# An antibody against a Microvirga cold-shock protein

A glutamate on a loop of the target, surrounded by antibody side chains, is the most distinctive residue of this site. It lies in an acidic stretch beside a patch of phenylalanines. The target is a cold-shock protein from Microvirga, possibly just one domain, and the binder is an antibody Fv. All structures and effects here come from calculation, not experiment.

Target sequence: MMTDKVKSYDEAEGFGFIQPDDAGQDVFVNAIAVERAGLSDLVAGQMASFDTFIDRRSGMIAIHDVEAA

Starting binder: VH: QVQLVQSGAEVKKPGASVKVSCKASGYNFDERKIHWVRQAPGQGLEWMGYILPGIDQIEYNQKFKDRVTMTRDTSTSTVYMELSSLRSEDTAVYYCARLFSLRDPEDYWGQGTLVTVSS VL: DVVMTQSPLSLPVTLGQPASISCRSSQSLLKSNGKTFLHWFQQRPGQSPRRLIYKVSDRASGVPDRFSGSGSGTDFTLKISRVEAEDVGVYYCSQSNPYTLTFGGGTKVEIK

Here is the predicted structure of the unmutated complex.
């Protein structure tokens, strides 16, 4: 599980991005992952722990699980 | 400046399909939902669904789930809405729209596409 | 699914007088963080819809301050403090969440 900074999250849209510490690409997070963590939104600058995987349809890195740090 | 430009009006027979295009410009196409909303003559607004182009995430209104398909082409910044098994009740103006977000509360609507279904 | 119910369906008004439109949701729109994604749209004759109000009471850019929104939970109101000729059209409330968007049935405002 990685711990990185929330770059942005738009609760109205239901998605956002997390900036990884390792200088990797920004990681897409959707409302489903945020709701799994028991949250309704994320705040820019917040530290969060997450697991990632490659979404086979889009080829993008997507968040599987999120925990507020 | 954000702009959504839709394909032209169409006349279809019952049982056919229609595919309406919506070309987006002036923002990062991958990063915002595009919604489809229709309005039959003299009727209210009816949400059909949305697509988030960056990850091909789609949600349909359950009323249309069996007949609607939304797709995108990232190389042309264009989304498509296809409605199959057309009925006369599907006669409507079809709008695409990039709607409210907390970061950018402005709405941008396409000009609308009239689809007429008649025998 | 959330059902949005508007009243009245038709609202004849006198120029210069106030107008009030009601919107009720089938379930509470109050989120645990205190936000409510309840919105109002205006559609003038022959035009695309235009957002007037977002998040219950926040006016969209370029919307005159004679338009105001209020309410909470399941009960919401759009008010026009002094109706002008340009306010003729159909008004819709809507709710949004990450998965769905629902419109009310609309309220037609006309000058009598």
């Amino acid at each position: 599980m990685m711990t990185d900074k929330v770059k942005s999250y738009d609760e109205a849209e239901g998605f956002g991005f997390i900036q990884p510490d390792d200088a990797g690409q920004d990681v897409f997070v959707n409302a489903i992952a945020v709701e799994r963590a028991g949250l309704s939104d994320l705040v820019a600058g917040q530290m969060a722990s997450f697991d990632t995987f490659i979404d086979r349809r889009s080829g993008m890195i997507a968040i599987h699980d999120v925990e507020a740090a | 400046q954000v702009q959504l430009v839709q394909s032209g009006a169409e006349v279809k027979k019952p049982g056919a399909s229609v595919k309406v295009s919506c070309k987006a410009s002036g923002y990062n196409f991958d990063e915002r939902k595009i919604h489809w909303v229709r309005q039959a003559p003299g009727q209210g607004l009816e949400w059909m669904g949305y697509i988030l182009p960056g990850i091909d995430q789609i949600e349909y209104n359950q009323k249309f789930k069996d007949r609607v398909t939304m797709t995108r082409d990232t190389s042309t910044s264009t989304v498509y809405m296809e409605l199959s098994s057309l009925r006369s009740e599907d006669t409507a103006v079809y709008y695409c729209a990039r709607l409210f977000s907390l970061r950018d509360p402005e709405d941008y609507w396409g000009q609308g596409t009239l689809v007429t279904v008649s025998s | 699914d959330v059902v949005m119910t508007q009243s009245p369906l038709s609202l004849p008004v006198t120029l210069g007088q106030p107008a009030s439109i009601s919107c009720r949701s089938s379930q509470s729109l109050l989120k645990s963080n205190g936000k409510t994604f309840l919105h109002w749209f205006q559609q003038r004759p022959g035009q695309s819809p235009r957002r007037l109000i977002y998040k219950v009471s926040d006016r969209a850019s370029g919307v005159p301050d004679r338009f105001s929104g209020s309410g909470s939970g399941t009960d919401f109101t759009l008010k026009i403090s002094r109706v002008e000729a340009e306010d003729v059209g159909v008004y819709y409330c809507s709710q949004s969440n990450p998965y769905t968007l629902t419109f009310g049935g609309g309220t037609k405002v006309e000058i009598k």

Numbering is sequential along each chain. Binder residues are marked heavy-chain or light-chain, and all others belong to the target. Each mutant is compared with the parent sequence, the best design so far.

## The aromatic patch and the acidic loop

Problem 1. Heavy-chain Leu52 rests against Phe15, and light-chain Lys31 forms a salt bridge with Glu11. What follows from heavy-chain L52N with light-chain K31N?

Solution. Predicted binding falls sharply, and the parent stays. No reliable pose emerges. Losing either the nonpolar contact or the charge pair could be responsible.

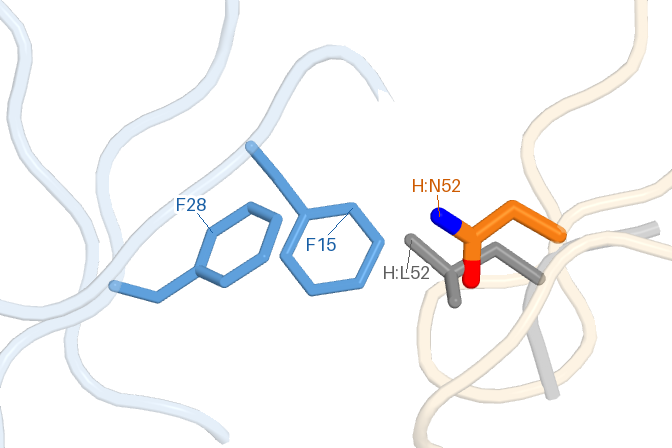
Heavy-chain L52N near Phe15 and Phe28, with the old side chain gray, the new one orange and target residues blue. Only one of the repeated predictions is pictured each time, with dashes for its possible hydrogen bonds; a bond that most other predictions lack is treated as absent in the text.

Problem 2. Heavy-chain Ile55 touches Phe28 and Met60, while light-chain Asn97 has no lasting contact. How does heavy-chain I55M with light-chain N97T fare?

Solution. Computed binding goes up, and both mutations enter the parent sequence. The methionine keeps those partners and adds target Asp55 and Ser58, while the threonine only grazes Ala12. A longer, flexible side chain may fill this surface better, though neither mutation is tested alone.

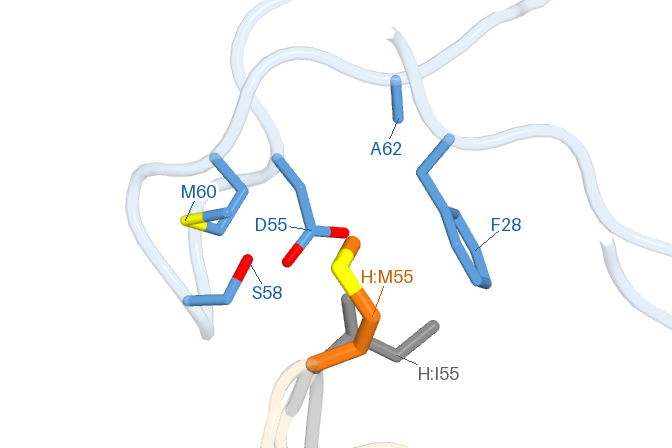
Heavy-chain I55M among target Phe28, Asp55, Ser58 and Met60.

Problem 3. Heavy-chain Leu102 and Arg103 hydrogen-bond to Asp10 through their backbones, and the leucine touches Glu11. What do heavy-chain L102E and R103E do?

Solution. Predicted binding is essentially unchanged, so neither is kept. Both glutamates sit near like charges, but the backbone bonds survive and may matter more than the side chains.

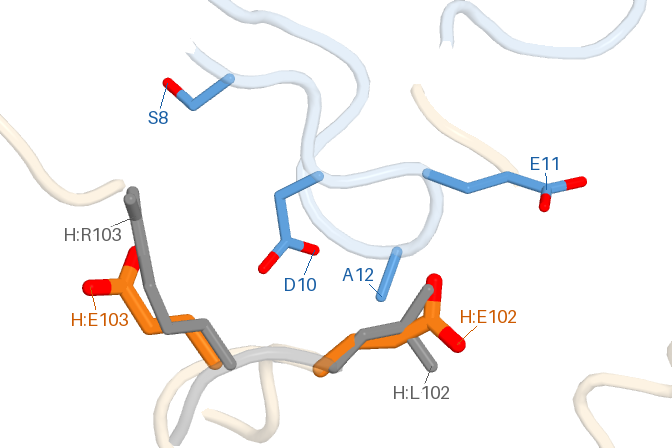
Heavy-chain L102E and R103E beside Asp10 and Glu11.

Problem 4. Heavy-chain Met55 spans Phe28, Met60 and their neighbors, and light-chain Lys35 pairs with Glu11. What about heavy-chain M55N with light-chain K35R?

Solution. The calculation disfavors the pair, and the parent stands. The arginine adds a salt bridge to Asp41, but the asparagine retains only Phe28. The lost packing probably outweighs the extra charge pair.

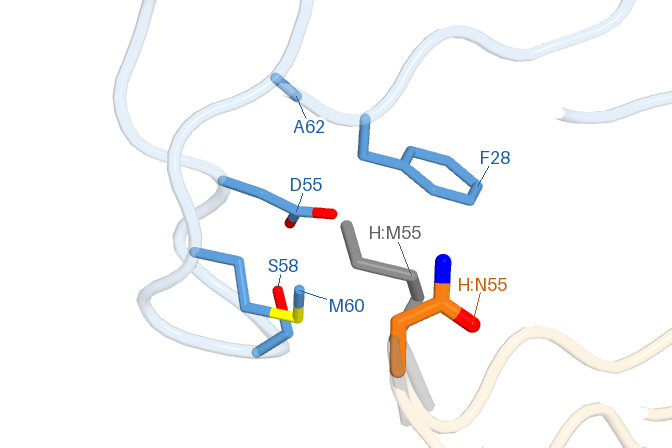
Heavy-chain M55N with target Phe28, Asp55, Ser58 and Met60.

## The helix and the neighboring loops

Problem 5. Light-chain Tyr99 lies against Ala31 and Ile32 and bonds to their backbone, while heavy-chain Arg103 makes its backbone bond to Asp10. What results from light-chain Y99H with heavy-chain R103E?

Solution. Predicted binding is improved, and both are carried forward. The histidine touches and hydrogen-bonds to Glu35, the Asp10 bond persists, and heavy-chain Gln57 gains a bond to Asn30. Since R103E was part of a neutral mutant earlier, the histidine is the likelier cause, though this is not isolated.

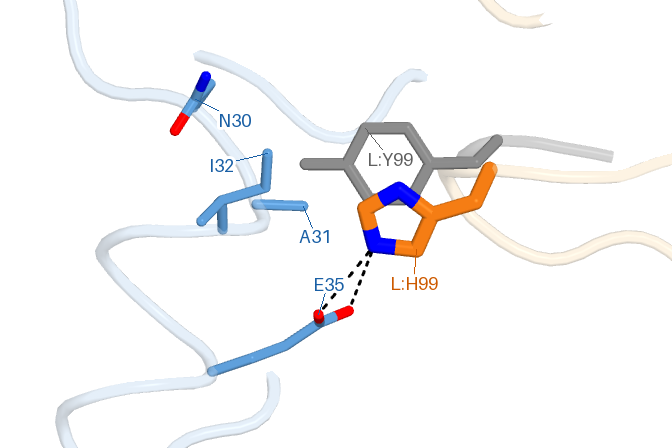
Light-chain Y99H near Ala31, Ile32 and Glu35.

Problem 6. Heavy-chain Glu31 skims Glu13 and Phe15, and heavy-chain Leu102 lies against Asp10 and Glu11. Do heavy-chain E31N and L102E matter?

Solution. Computed binding holds about level, and the parent remains. The asparagine stays peripheral. The glutamate keeps the Asp10 bond and adds one to the Glu11 backbone, perhaps offsetting charge repulsion.

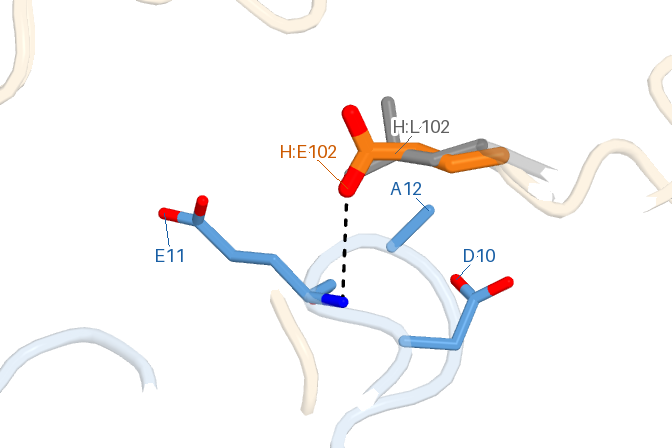
Heavy-chain L102E beside Asp10, Glu11 and Ala12.

Problem 7. Light-chain Phe37 covers Glu11 and Ala12, and light-chain Pro98 meets Gly14 and Ala31. What is the effect of light-chain F37L and P98T?

Solution. The pair is strongly disfavored by the calculation and is dropped. The leucine loses Ala12, and the threonine leaves both partners, only brushing Glu35. Light-chain His99 also stops packing against Glu35. Despite some new contacts elsewhere, the two rings seem to provide a fit that these replacements cannot.

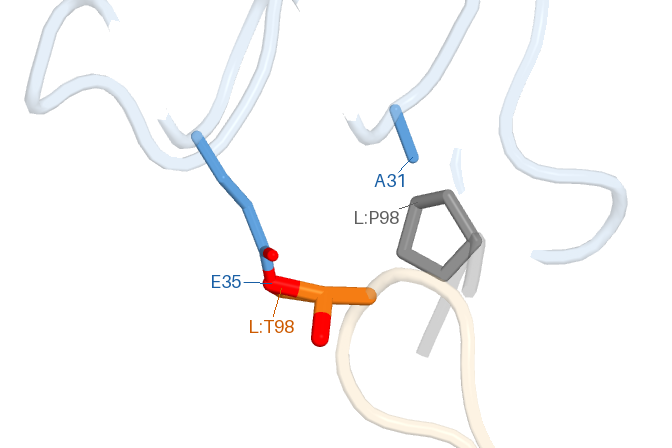
Light-chain P98T near Ala31 and Glu35, with the old binder laid onto the new pose.

Problem 8. Heavy-chain Gln57 bonds to Asn30, heavy-chain Glu31 skims Glu13 and Phe15, and heavy-chain Leu102 meets Asp10 and Glu11. What happens with heavy-chain E31N, Q57M and L102E?

Solution. Predicted binding hardly moves, and none is adopted. The methionine trades the hydrogen bond for faint contacts, including Phe28, while the other mutations behave much as before. The Asn30 bond appears dispensable.

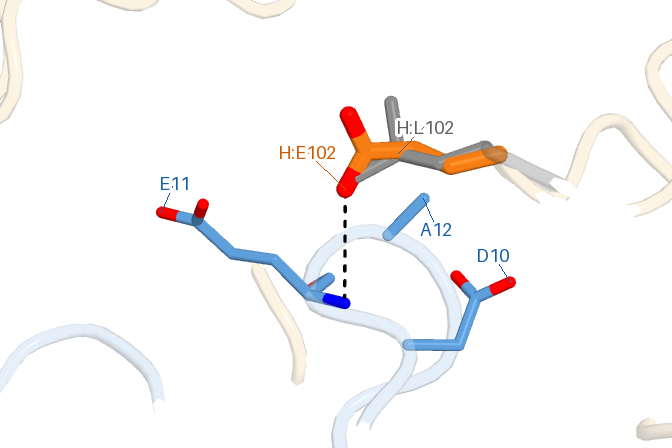
Heavy-chain L102E next to Asp10 and Glu11.

## Charge pairs around the site

Problem 9. Heavy-chain Asp56 forms a salt bridge with target Arg57, as light-chain Lys31 does with Glu11. How does heavy-chain D56S with light-chain K31R compare?

Solution. The calculation has no clear preference, so the parent stays. The serine holds target Arg57 by a backbone bond, and the new arginine preserves the Glu11 bridge, which may explain the tie.

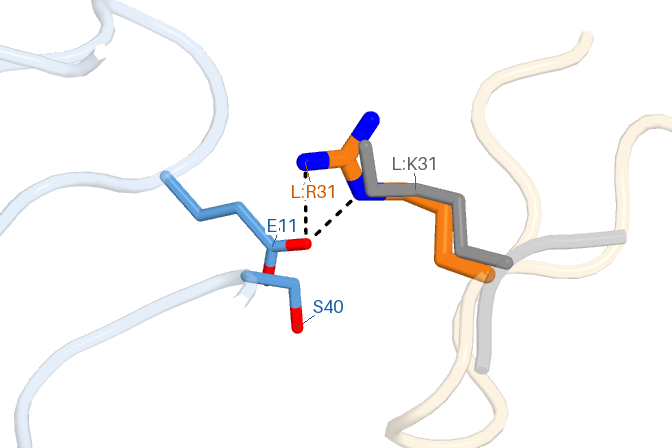
Light-chain K31R near Glu11 and Ser40.

Problem 10. Heavy-chain Arg32 pairs with Glu13, and light-chain Phe37 covers Glu11 and Ala12. What comes of heavy-chain R32A with light-chain F37A?

Solution. Computed binding goes down, and the mutant is set aside. The pose shifts, and both alanines make only faint contact. Heavy-chain Lys33 takes over the Glu13 salt bridge, but heavy-chain Leu52 loses Phe15. The long side chains probably help position the acidic loop.

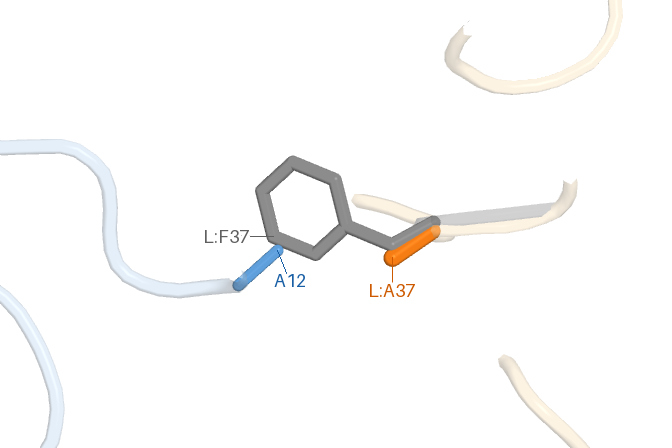
Light-chain F37A near Ala12, with the old binder laid onto the new pose.

Problem 11. Light-chain Asn33 hydrogen-bonds to Glu11, and light-chain His99 to Glu35. What do light-chain N33R and H99N bring?

Solution. Predicted binding is reduced, leaving the parent in place. The arginine pairs with Asp41 instead of Glu11, and light-chain Lys31 loses its Glu11 bridge. The new asparagine, perhaps too short, finds no stable partner. Either mutation could account for the drop.

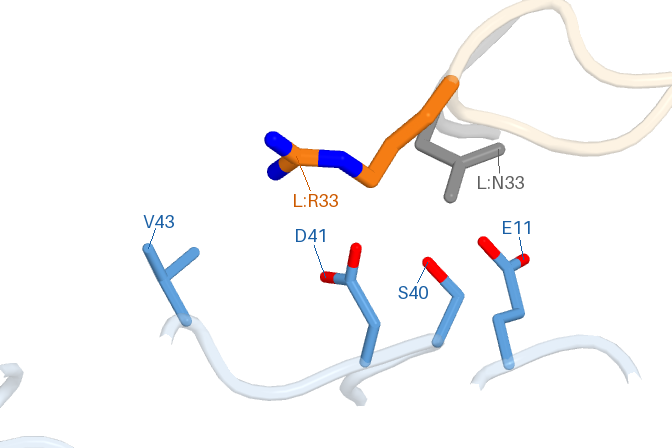
Light-chain N33R among Glu11, Ser40 and Asp41.

Problem 12. Heavy-chain Arg32 bridges to Glu13, while light-chain Ser32 brushes Ser40. How is heavy-chain R32I with light-chain S32D judged?

Solution. Computed binding drops steeply, with no trustworthy pose, and neither is kept. Isoleucine cannot pair with Glu13, and aspartate adds negative charge near an acidic surface, so both are plausible causes.

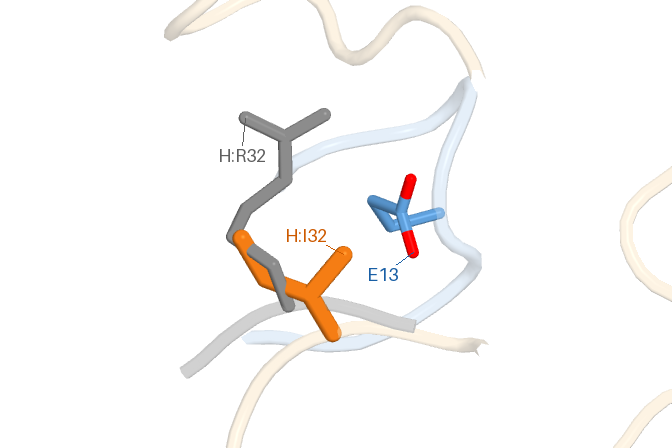
Heavy-chain R32I beside Glu13.

## The heavy-chain nonpolar contacts and the rim

Problem 13. Heavy-chain Leu52 sits against Phe15 and Phe28, and heavy-chain Phe100 against Ala12. What follows from heavy-chain L52Y and F100R?

Solution. The calculation strongly disfavors this mutant, and the parent holds. Without a dependable pose, contacts cannot explain why. Tyrosine may crowd the phenylalanines, or arginine may suit the nonpolar Ala12 poorly.

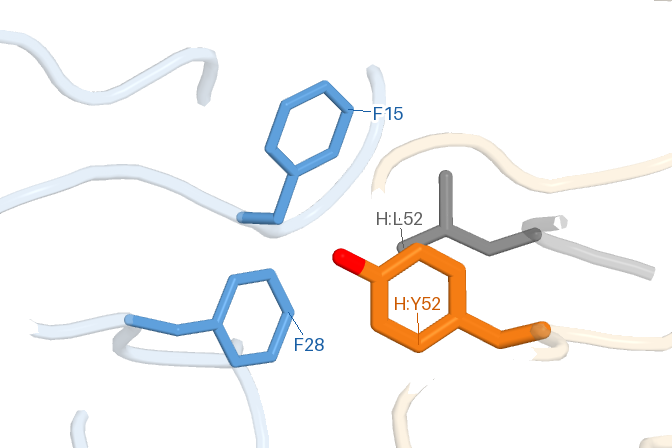
Heavy-chain L52Y near Phe15 and Phe28.

Problem 14. Heavy-chain Gly54 lies just within reach of Ser58 and Met60, heavy-chain Gln57 bonds to Asn30, and light-chain Lys31 pairs with Glu11. What about heavy-chain G54L and Q57M with light-chain K31R?

Solution. The mutant is favored by the calculation and becomes the parent sequence. The leucine reaches Phe17 and Met60, the methionine settles against Phe28, and the arginine keeps the salt bridge. Q57M and K31R each appeared in neutral mutants, so the leucine's added nonpolar contact is the likeliest cause, although the mutations may cooperate.

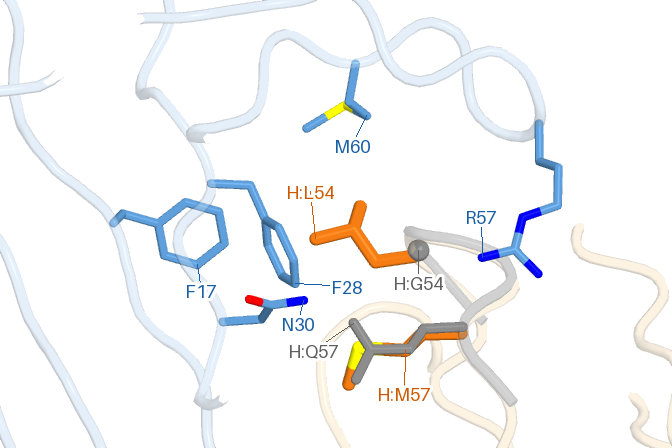
Heavy-chain G54L and Q57M with Phe17, Phe28, Asn30 and Met60.

Problem 15. Heavy-chain Leu54 touches Phe17 and Met60, heavy-chain Leu102 meets Asp10 and Glu11, and light-chain Arg31 pairs with Glu11. What results from heavy-chain L54E and L102R with light-chain R31H?

Solution. Predicted binding is greatly reduced, and all are discarded. The pose is too uncertain to assign blame. Glutamate would put a charge on a nonpolar patch, and histidine, mostly neutral, would likely weaken the Glu11 pairing.

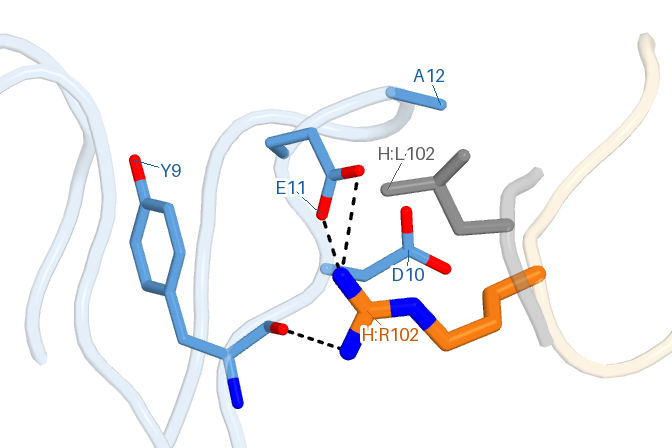
Heavy-chain L102R near Asp10, Glu11 and Ala12.

Problem 16. Heavy-chain Lys33 bonds to Glu13 through backbone atoms, and heavy-chain Met57 touches Phe28. Light-chain Asn33 bonds to Glu11 and Asp41 and touches Ser40. What do heavy-chain K33N and M57T with light-chain N33H do?

Solution. Computed binding is about the same, and the parent is retained. The asparagine keeps the backbone bonds and adds another bond to Glu13, the threonine only grazes Phe28, and the histidine keeps Asp41. Heavy-chain Asp56 regains its salt bridge with target Arg57, so gains may balance losses.

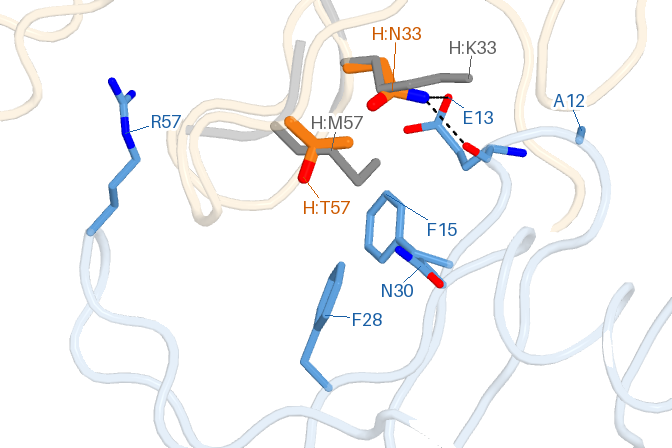
Heavy-chain K33N and M57T near Glu13, Phe15 and Phe28.

Problem 17. Light-chain Ser32 bonds to Ser40, and light-chain Asn33 contacts Glu11, Ser40 and Asp41. How do light-chain S32F and N33G fare?

Solution. Predicted binding shows no clear change, and neither is adopted. The phenylalanine skims Gly38 and Ser40, while the glycine bonds to Ser40 through its backbone. The original side-chain bonds at this rim seem to contribute little.

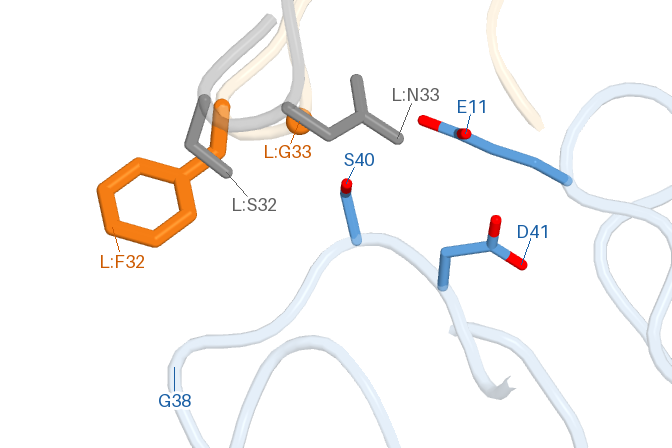
Light-chain S32F and N33G near Glu11, Gly38, Ser40 and Asp41.

## What this target wants

The best design is the mutant of Problem 14, with predicted binding far above the start and a confidently modelled interface. It carries heavy-chain G54L, I55M, Q57M and R103E, and light-chain K31R, N97T and Y99H.

Final binder: VH: QVQLVQSGAEVKKPGASVKVSCKASGYNFDERKIHWVRQAPGQGLEWMGYILPLMDMIEYNQKFKDRVTMTRDTSTSTVYMELSSLRSEDTAVYYCARLFSLEDPEDYWGQGTLVTVSS VL: DVVMTQSPLSLPVTLGQPASISCRSSQSLLRSNGKTFLHWFQQRPGQSPRRLIYKVSDRASGVPDRFSGSGSGTDFTLKISRVEAEDVGVYYCSQSTPHTLTFGGGTKVEIK

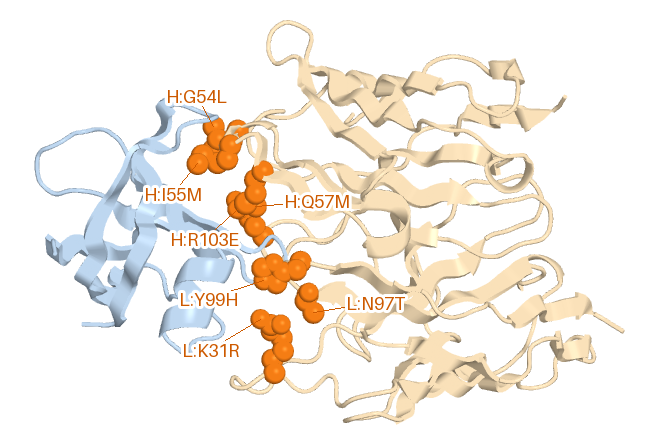
The final complex, with the target pale blue, the binder pale orange and side chains that differ from the start as orange spheres.

Because the mutations come in groups, single-position preferences are inferences. The predictions favor nonpolar side chains over Phe15, Phe17, Phe28 and Met60: leucine at heavy-chain 52 and 54, and methionine at heavy-chain 55. They favor positive partners for the acidic loop, with heavy-chain Arg32 at Glu13 and lysine or arginine at light-chain 31 for Glu11. Heavy-chain Phe100 and light-chain Phe37 cover Ala12, light-chain Pro98 fits against Gly14 and Ala31, and light-chain His99 reaches Glu35.

Heavy-chain 33, 102 and 103 bond largely through backbone atoms and accept some substitutions, even glutamate at the latter two. Heavy-chain 31, 56 and 57 also tolerate change.

The calculations argue against polar or charged replacements on the aromatic patch, removing the charge partners of Glu11 and Glu13, and shrinking light-chain Phe37. A new salt bridge to Asp41 does not appear to make up for contacts lost elsewhere.